# Mutating a minibinder against a Streptomyces pentapeptide repeat protein

The binder covered an exposed strand edge on a pentapeptide repeat-containing protein from Streptomyces, along with the neighbouring strand and loops. This surface offered backbone groups for hydrogen bonding, hydrophobic side chains and a few charges.

Target sequence: MLSESGHAVAGVRAKGPVIFSRCSLREATFTGTDLGGGLFADCDLRLTEFGAGGYRDLDLRGNDLSQVRGVGALQRVIVDRSQTLQLAEALAAELELTYGEDPDSA

Starting binder, 83 residues: MKEEEENVPVYVGKDLSEEELEEVFRIVDRKLGRKKGRIKEVDIDEDKREFVIEYEDGSISIFEVEYEEGLIKLRRRRRLKAQ

The two are predicted to dock like this:
Amino acid sequence: MLSESGHAVAGVRAKGPVIFSRCSLREATFTGTDLGGGLFADCDLRLTEFGAGGYRDLDLRGNDLSQVRGVGALQRVIVDRSQTLQLAEALAAELELTYGEDPDSA
Amino acid sequence: MKEEEENVPVYVGKDLSEEELEEVFRIVDRKLGRKKGRIKEVDIDEDKREFVIEYEDGSISIFEVEYEEGLIKLRRRRRLKAQ
């Protein structure tokens, strides 16, 4: 079942594409799911975690991916080129990167 | 004779207007490869908890609404087509 409160979303084993449209999935966790071939359309994915599962051909275009978690699990998903920067931002936050500054800028 | 599968794995957000639902079903039809034509109207039957979609060609699709943990899951009403 899906959860909006960060509880694990387990057991969605669709035998075909699963579509989420205009859903609030903030802080939801997908674990043990096969979302391959599915679609998220106009969803709130802030702090949504994509855990172990199948995501091949999952269409994420049009969503804000800058705050998703589990970027490394999203193999073979479909995104717009502009979302590459959003995924990079999400990954940077997950990795807790430290950004260097020019020594002389301050 | 074949009817679409009884479960449409579609989840939608709550409190959408009929116009917003029209966009949702346009997206759904496109993703699922349905050649249903343009949607003429979407009607919300709150008493029966149904979404009724009328297409320009006069066909009708009816979806029952199930609430699941803050989401709305759609179930297509079963029907049979003549051969």

All structures and binding changes described here were computed, and none was checked by measurement.

At the start, the binder's strand 2 paired with the target's backbone from Ile19 to Arg22. Its helix 1 lay across target Ile19, Ser21, Leu39 and Ala41, and formed salt bridges to target Arg22. A script chose the mutations, all in the binder. Each mutant was made from, and compared with, the best design so far, called the incumbent.

## 1. N7E

With N7E, the binder was predicted to bind the target about as tightly as before. Binder Asn7, in a loop, had no steady target contact, and the glutamate only grazed target Lys15. Opposite charges can attract, but so marginal an encounter probably offered little. The starting design remained the incumbent.

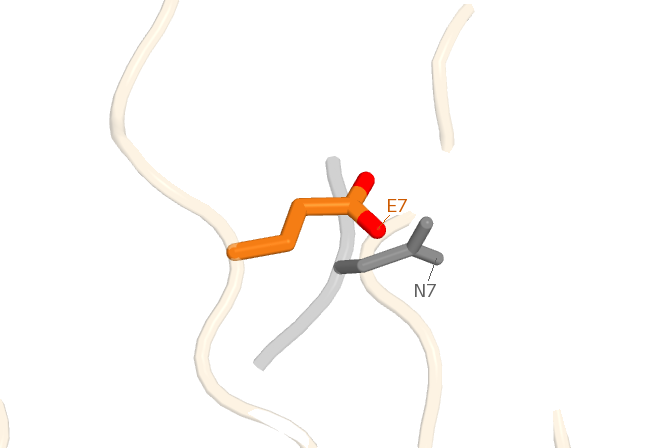
N7E is shown with the old side chain in gray and the new in orange; target residues, blue in these close-ups, are too distant to appear here. In every panel, a dashed line is a polar contact in that particular model; a bond that most other predictions lack is treated as absent in the text.

## 2. V24L

The binder was changed by V24L, and the predicted result was severely impaired binding. Val24, in helix 1, had rested against target Ser21 and Arg22, whereas the mutant could not be placed reliably on the target. Leucine reaches farther than valine and may have crowded a close fit. Valine stayed.

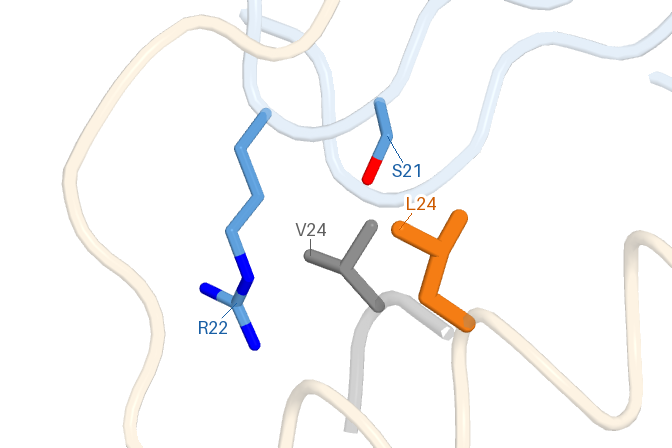
V24L is shown beside target Ser21 and Arg22.

## 3. K31L and L71R

With K31L and L71R, the modelled complex seemed much more loosely bound. Lys31, in helix 1, had lain against target Ile19 and Leu39 and hydrogen-bonded to the backbone of target Gly37. Leu71, in strand 6, had touched target Leu2 and Cys23. No dependable arrangement emerged for the mutant. A charge in Leu71's nonpolar surroundings could have been costly, but the two effects could not be separated. Neither mutation was kept.

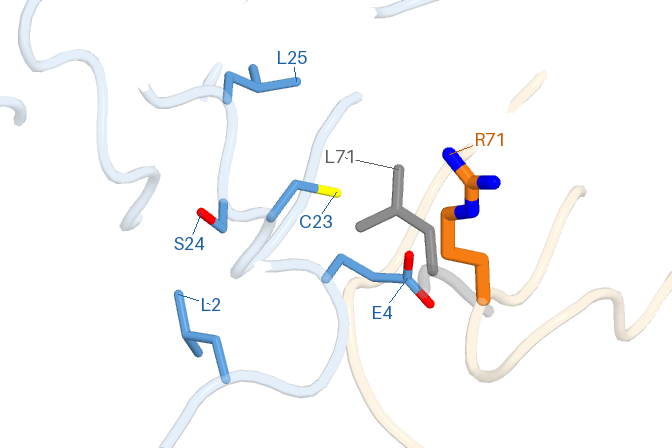
L71R is shown with target Leu2, Glu4, Cys23, Ser24 and Leu25.

## 4. P9F and E69I

With P9F and E69I, the binder was predicted to bind far less tightly. Pro9, in strand 2, had contacted target Val18 and shared a backbone hydrogen bond with target Ile19, while Glu69, in a loop, had touched target Met1. The mutant's position was uncertain. A bulky ring may have disturbed strand pairing, though E69I could also have contributed. The incumbent stood.

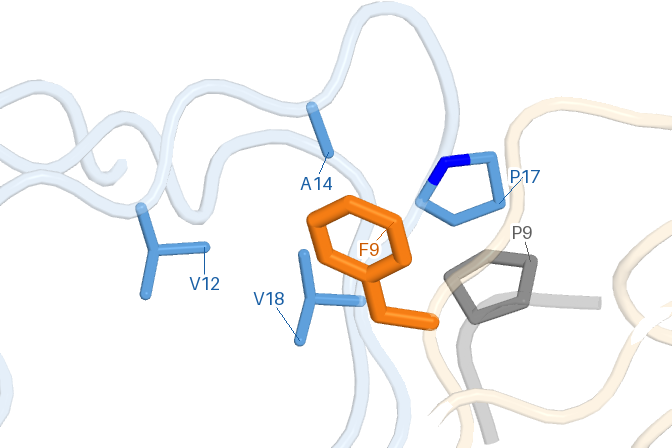
P9F is shown near target Val12, Ala14, Pro17 and Val18.

## 5. L16I and E20F

The pair L16I and E20F brought a large predicted loss of binding. The binder's loop residue Leu16 and helix residue Glu20 had both lain against target Arg22, with Glu20 forming a salt bridge. The mutant had no convincing docked structure. Reshaping one neighbour of the arginine while making another bulky and neutral may have spoiled the fit. Both mutations were dropped.

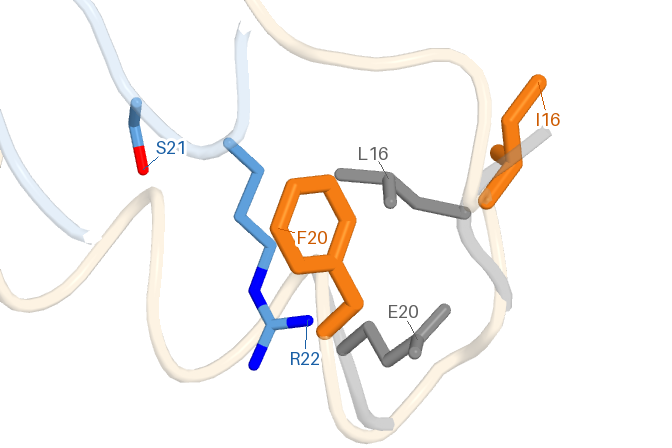
E20F and L16I are shown near target Ser21 and Arg22, with the mutant superimposed on the incumbent's pose.

## 6. P9T

With P9T, the computed complex seemed more tightly bound. Threonine gave up proline's contact with target Val18, but kept the backbone hydrogen bond to target Ile19 and added one to target Pro17. Unlike proline, threonine has a backbone NH to donate, and its branched side chain suits strands. Together with a side chain much smaller than phenylalanine, this probably let the pairing extend. This mutant became the incumbent.

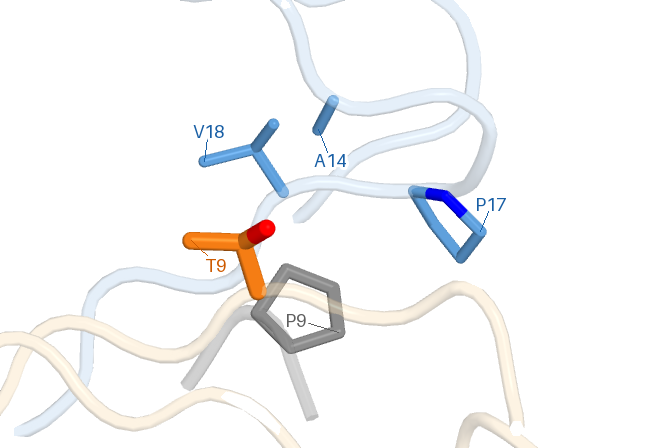
P9T is shown with target Ala14, Pro17 and Val18.

## 7. F63N and I72L

With F63N and I72L, the binder was expected to bind less tightly. These positions, in strands 5 and 6, had no steady target contact before or after, so the interface did not explain the loss. Replacing a large hydrophobic residue with asparagine might have weakened the binder's own fold. Neither mutation was carried forward.

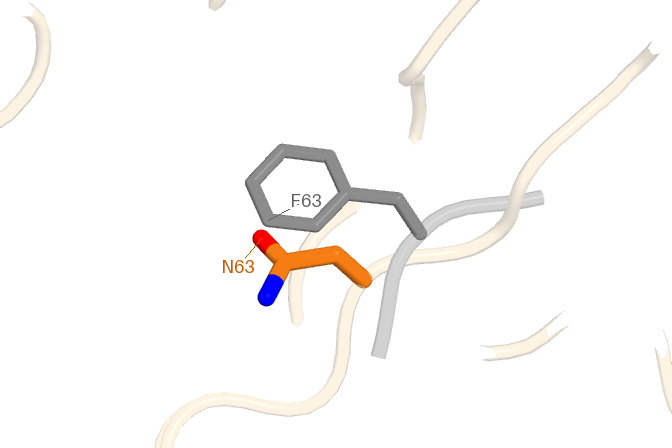
F63N is shown with no target residue near enough to draw.

## 8. G13F and I27K

The binder was changed by G13F and I27K, and predicted binding fell sharply. At the end of strand 2, phenylalanine leaned on target Arg22 in place of Gly13's backbone hydrogen bonds to target Ser21 and Arg22. In helix 1, Lys27 exchanged isoleucine's contact with target Ala41 for a salt bridge to target Asp42.

Binder Thr9 gained contact with target Val18, but binder Val8 and Lys31 left target Ile19, and Lys31 lost its bond to target Gly37. The new contacts apparently did not make up for this wider disturbance, and the incumbent was retained.

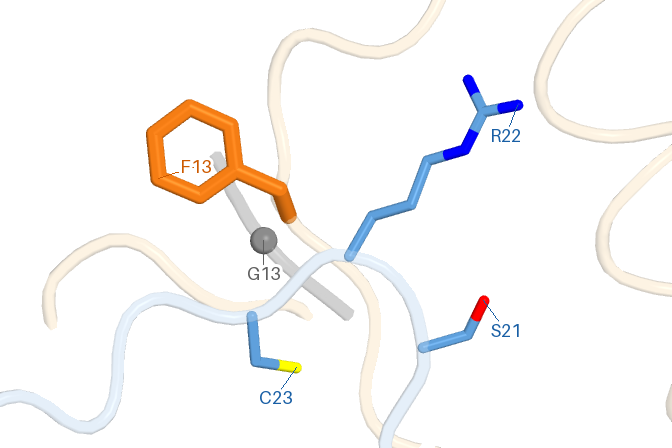
G13F is shown against target Ser21, Arg22 and Cys23.

## 9. E20L and I27Y

With E20L and I27Y, the complex was predicted to be much more loosely bound. In helix 1, Glu20 had paired with target Arg22 and Ile27 had touched target Ala41. The mutant could not be docked with confidence. Leucine cannot form a salt bridge, and tyrosine may have been too large beneath the helix, but neither was tested alone. Both were discarded.

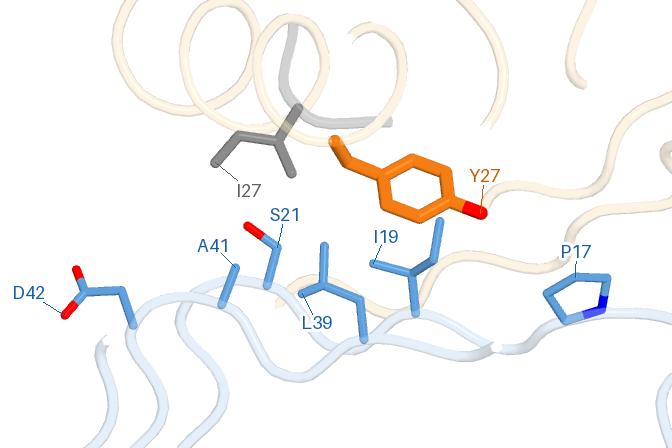
I27Y is shown among target Pro17, Ile19, Ser21, Leu39, Ala41 and Asp42.

## 10. G13P and F25M

With G13P and F25M, the binder was predicted to bind more tightly. Pro13 lost glycine's backbone hydrogen bonds but nestled against target Arg22 and Cys23. Position 25, in helix 1, made no steady target contact either way. Binder Tyr11 and Leu71 gained contact with target Leu2, while binder Val8 lost its hold on target Ile19.

Proline's compact, rigid ring may have suited the strand's end better than phenylalanine had, although F25M could have helped through the fold. Both mutations entered the new incumbent.

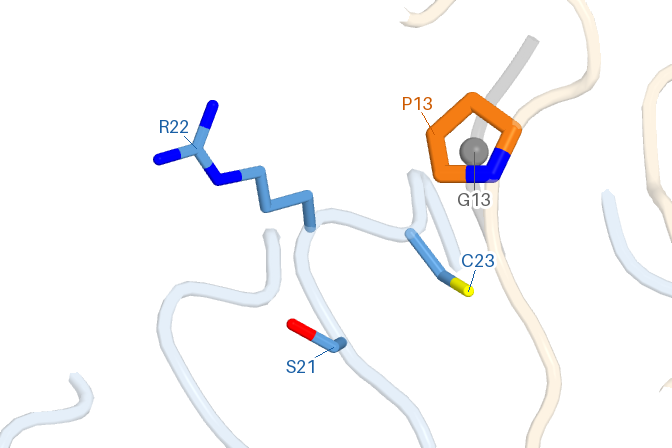
G13P is shown beside target Ser21, Arg22 and Cys23.

## 11. V10M and Y11S

The mutations V10M and Y11S, both in strand 2, greatly impaired predicted binding. Val10 had only brushed target Ile19, but Tyr11 had covered target Leu2, Val18 and Phe20 while pairing with the backbone of target Ile19 and Ser21. No reliable complex emerged. Serine could not cover that hydrophobic patch, a plausible cause, though methionine's part was unknown. The incumbent stayed.

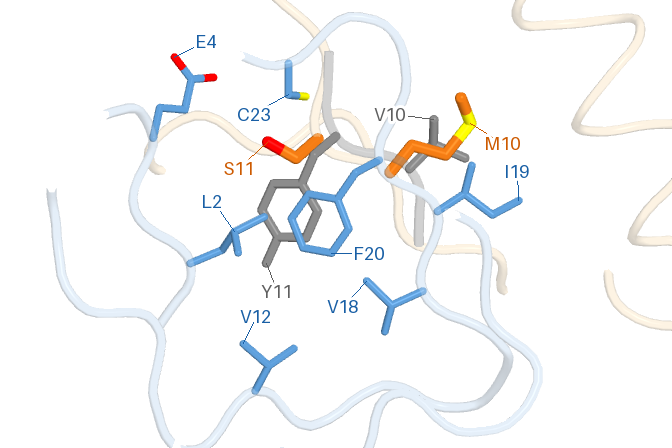
Y11S and V10M are shown with target residues including Leu2, Val18, Ile19 and Phe20.

## 12. V10F and V12H

With V10F and V12H, the modelled complex seemed far more loosely bound. Binder Val10 had lightly touched target Ile19, and Val12 had skimmed target Ser21 and Cys23. The mutant's placement was unresolved. Such light contacts explained little, but valines favor strands, and larger rings may have distorted strand 2. Both valines were retained.

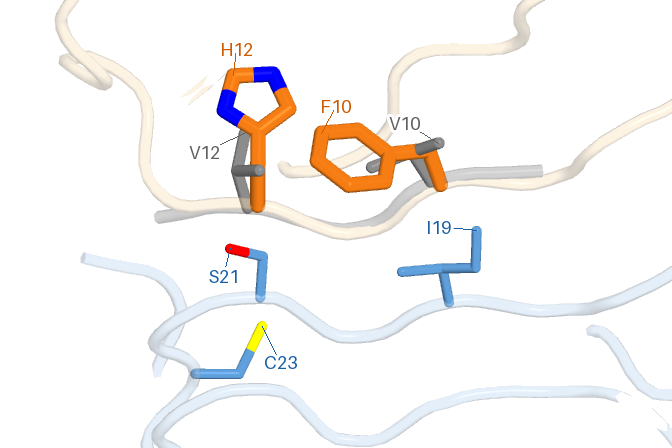
V10F and V12H are shown near target Ile19, Ser21 and Cys23.

## 13. V8R and E68D

With V8R and E68D, the binder was expected to bind much less tightly. Val8, in a loop, had sat at the fringe of target Lys15, Pro17 and Ile19, and Glu68, in strand 5, had grazed target Leu2. No trustworthy binding mode was found. Repulsion between the arginine and target Lys15 was possible, but the faint original contacts left the cause unclear. The incumbent was unchanged.

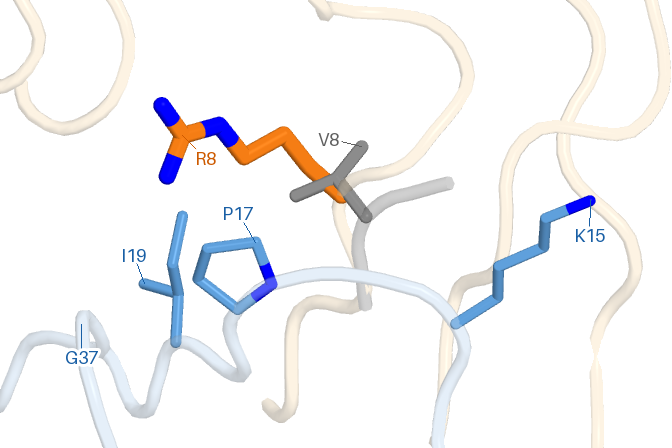
V8R is shown with target Lys15, Pro17, Ile19 and Gly37.

## 14. Y11D and L32Q

The binder was changed by Y11D and L32Q, with a steep predicted decline in binding. Tyr11 had covered target Leu2, Val18 and Phe20, whereas Leu32, in helix 1, had just reached target Pro17. The mutant had no well-defined position. Aspartate is short, charged and poor at forming strands, so it was the likelier culprit. Neither mutation was adopted.

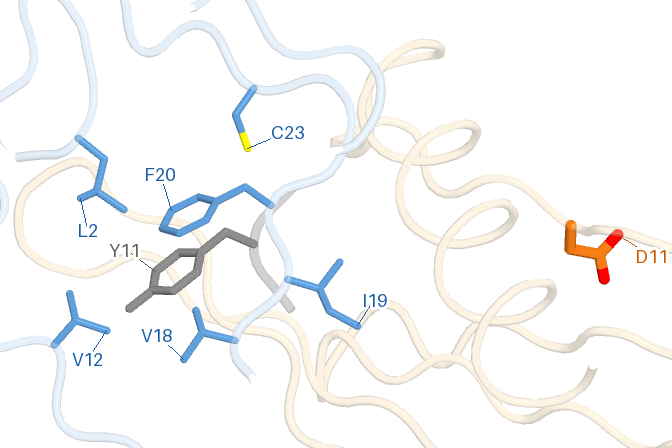
Y11D is shown near target Leu2, Val18 and Phe20, with the mutant overlaid on the incumbent's pose.

## 15. N7K and L32F

With N7K and L32F, the computed complex seemed much more loosely bound. Lys7 lay against target Lys15, as Asn7 did in this incumbent. Phe32 expanded leucine's slight contact to take in target Pro17, Ile19, Gly38 and Leu39. Binder Lys31 gained a salt bridge to target Asp59 but approached the like-charged target Arg61, and binder Leu71 left target Cys23.

Repulsion or a shifted fit may have outweighed the added packing, a reminder that extra contacts need not help. The mutant was set aside.

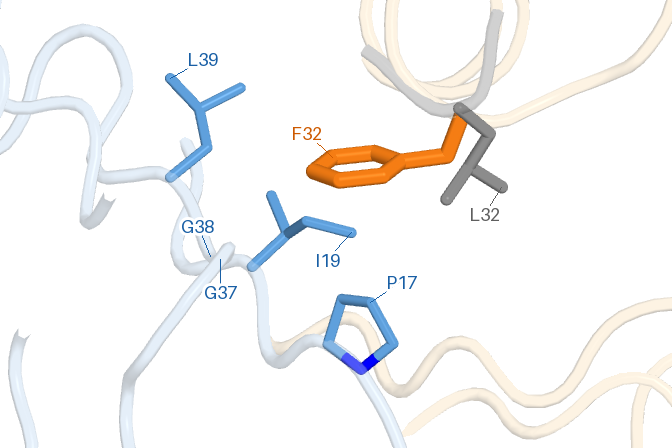
L32F is shown with target Pro17, Ile19, Gly37, Gly38 and Leu39.

## 16. Y11F and L71K

With Y11F and L71K, the binder was predicted to bind far less tightly. Phe11 preserved the backbone pairing and the contacts with target Val18 and Phe20, but missed target Leu2. Lys71 gave up leucine's packing against target Leu2 and Cys23, merely skirting target Leu2, Ser3, Ser24 and Leu25. Since position 11 kept most of its contacts, the charge at 71 was the stronger suspect. The incumbent held.

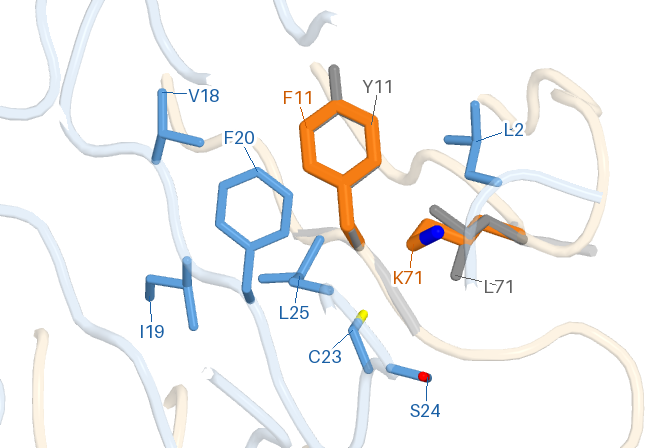
Y11F and L71K are shown with target residues including Leu2, Val18, Phe20 and Cys23.

## 17. Y11L and I27S

The pair Y11L and I27S led to a large predicted drop in binding. Leu11 kept the backbone pairing and touched target Phe20, but lost target Leu2 and Val18. Ser27 lost isoleucine's light contacts with target Leu39, Ala41 and Asp42. Binder Lys31 gained a salt bridge to target Asp59, which apparently could not offset the thinner hydrophobic cover. Both mutations were dropped.

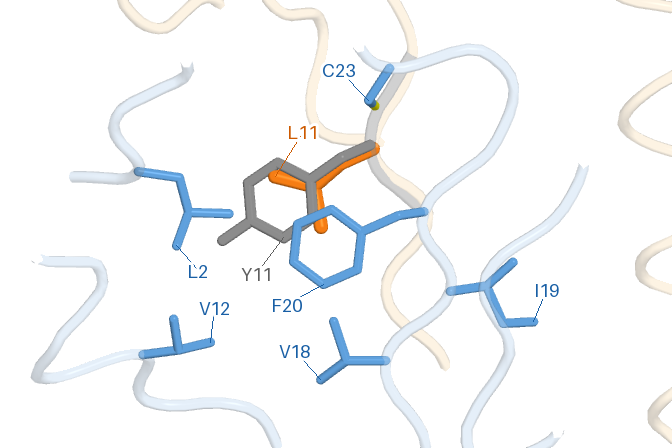
Y11L is shown among target residues including Leu2, Val18 and Phe20.

## 18. E20K and V28I

With E20K and V28I, the modelled complex seemed far more loosely bound. In helix 1, Lys20 replaced a salt bridge to target Arg22 with a positive charge pressed against it. Ile28 touched target Ile19 just as valine had, and binder Tyr11 lost target Leu2. Charge repulsion was the simplest explanation, though isoleucine's extra bulk could have mattered. The incumbent remained.

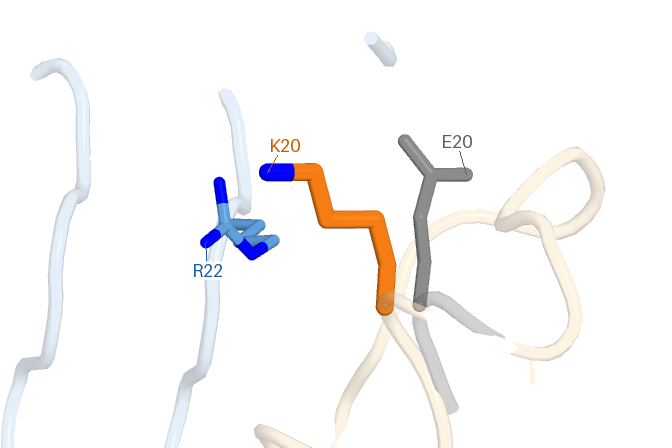
E20K is shown next to target Arg22.

## 19. I27L and K31F

With I27L and K31F, the binder was predicted to bind more tightly. Leu27 settled against target Leu39, which isoleucine had only brushed. Phe31 kept lysine's contacts with target Ile19 and Leu39 and added target Gly38. Binder Thr9 gained target Val18, while binder Tyr11 lost target Leu2 and binder Glu20 lost its salt bridge to target Arg22.

Better hydrophobic packing under helix 1 probably outweighed those losses, although neither mutation could be credited alone. This mutant became the incumbent.

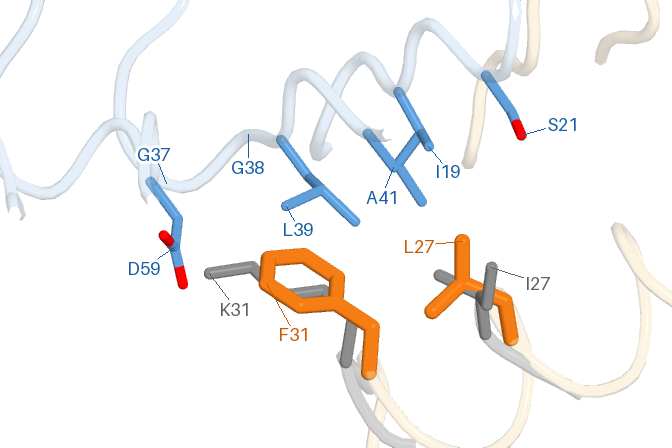
K31F and I27L are shown with target residues including Ile19, Gly38, Leu39 and Ala41.

## The final design

The best design overall was mutant 19, carrying P9T, G13P, F25M, I27L and K31F. Its interface was modelled with confidence, and its predicted binding was far better than that of the start.

Final sequence: MKEEEENVTVYVPKDLSEEELEEVMRLVDRFLGRKKGRIKEVDIDEDKREFVIEYEDGSISIFEVEYEEGLIKLRRRRRLKAQ

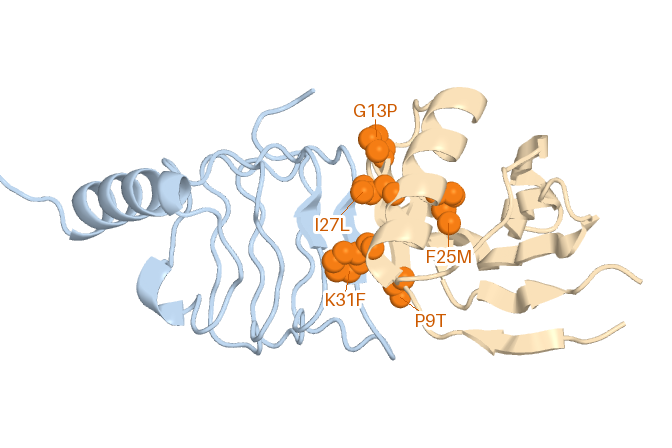
The whole final complex is shown with the target in pale blue, the binder in pale orange and the side chains that differ from the start as orange spheres.

## What the target wanted from a binder

The predictions favored a strand paired with the target's backbone at Pro17, Ile19 and Ser21. On the binder, that meant strand-friendly threonine at 9, aromatic tyrosine at 11 over target Val18 and Phe20, and compact proline at 13 against target Arg22 and Cys23.

They also favored a closely fitted hydrophobic helix face, with small Val24 against target Ser21 and Arg22, and Leu27, Val28 and Phe31 over target Ile19, Gly38 and Leu39. Binder Leu16 and Glu23 supplied packing and a salt bridge at target Arg22, and binder Leu71 covered target Cys23. Target Leu2 contact with Tyr11 and the salt bridge from binder Glu20 both appeared dispensable.

The clearest change to avoid was enlarging binder Val24 to leucine. Evidence from paired mutations, which was less certain, also argued against smaller or charged residues at 11, rings at 9, 10 or 12, positive charge at 20 or 71, and polar residues at 27.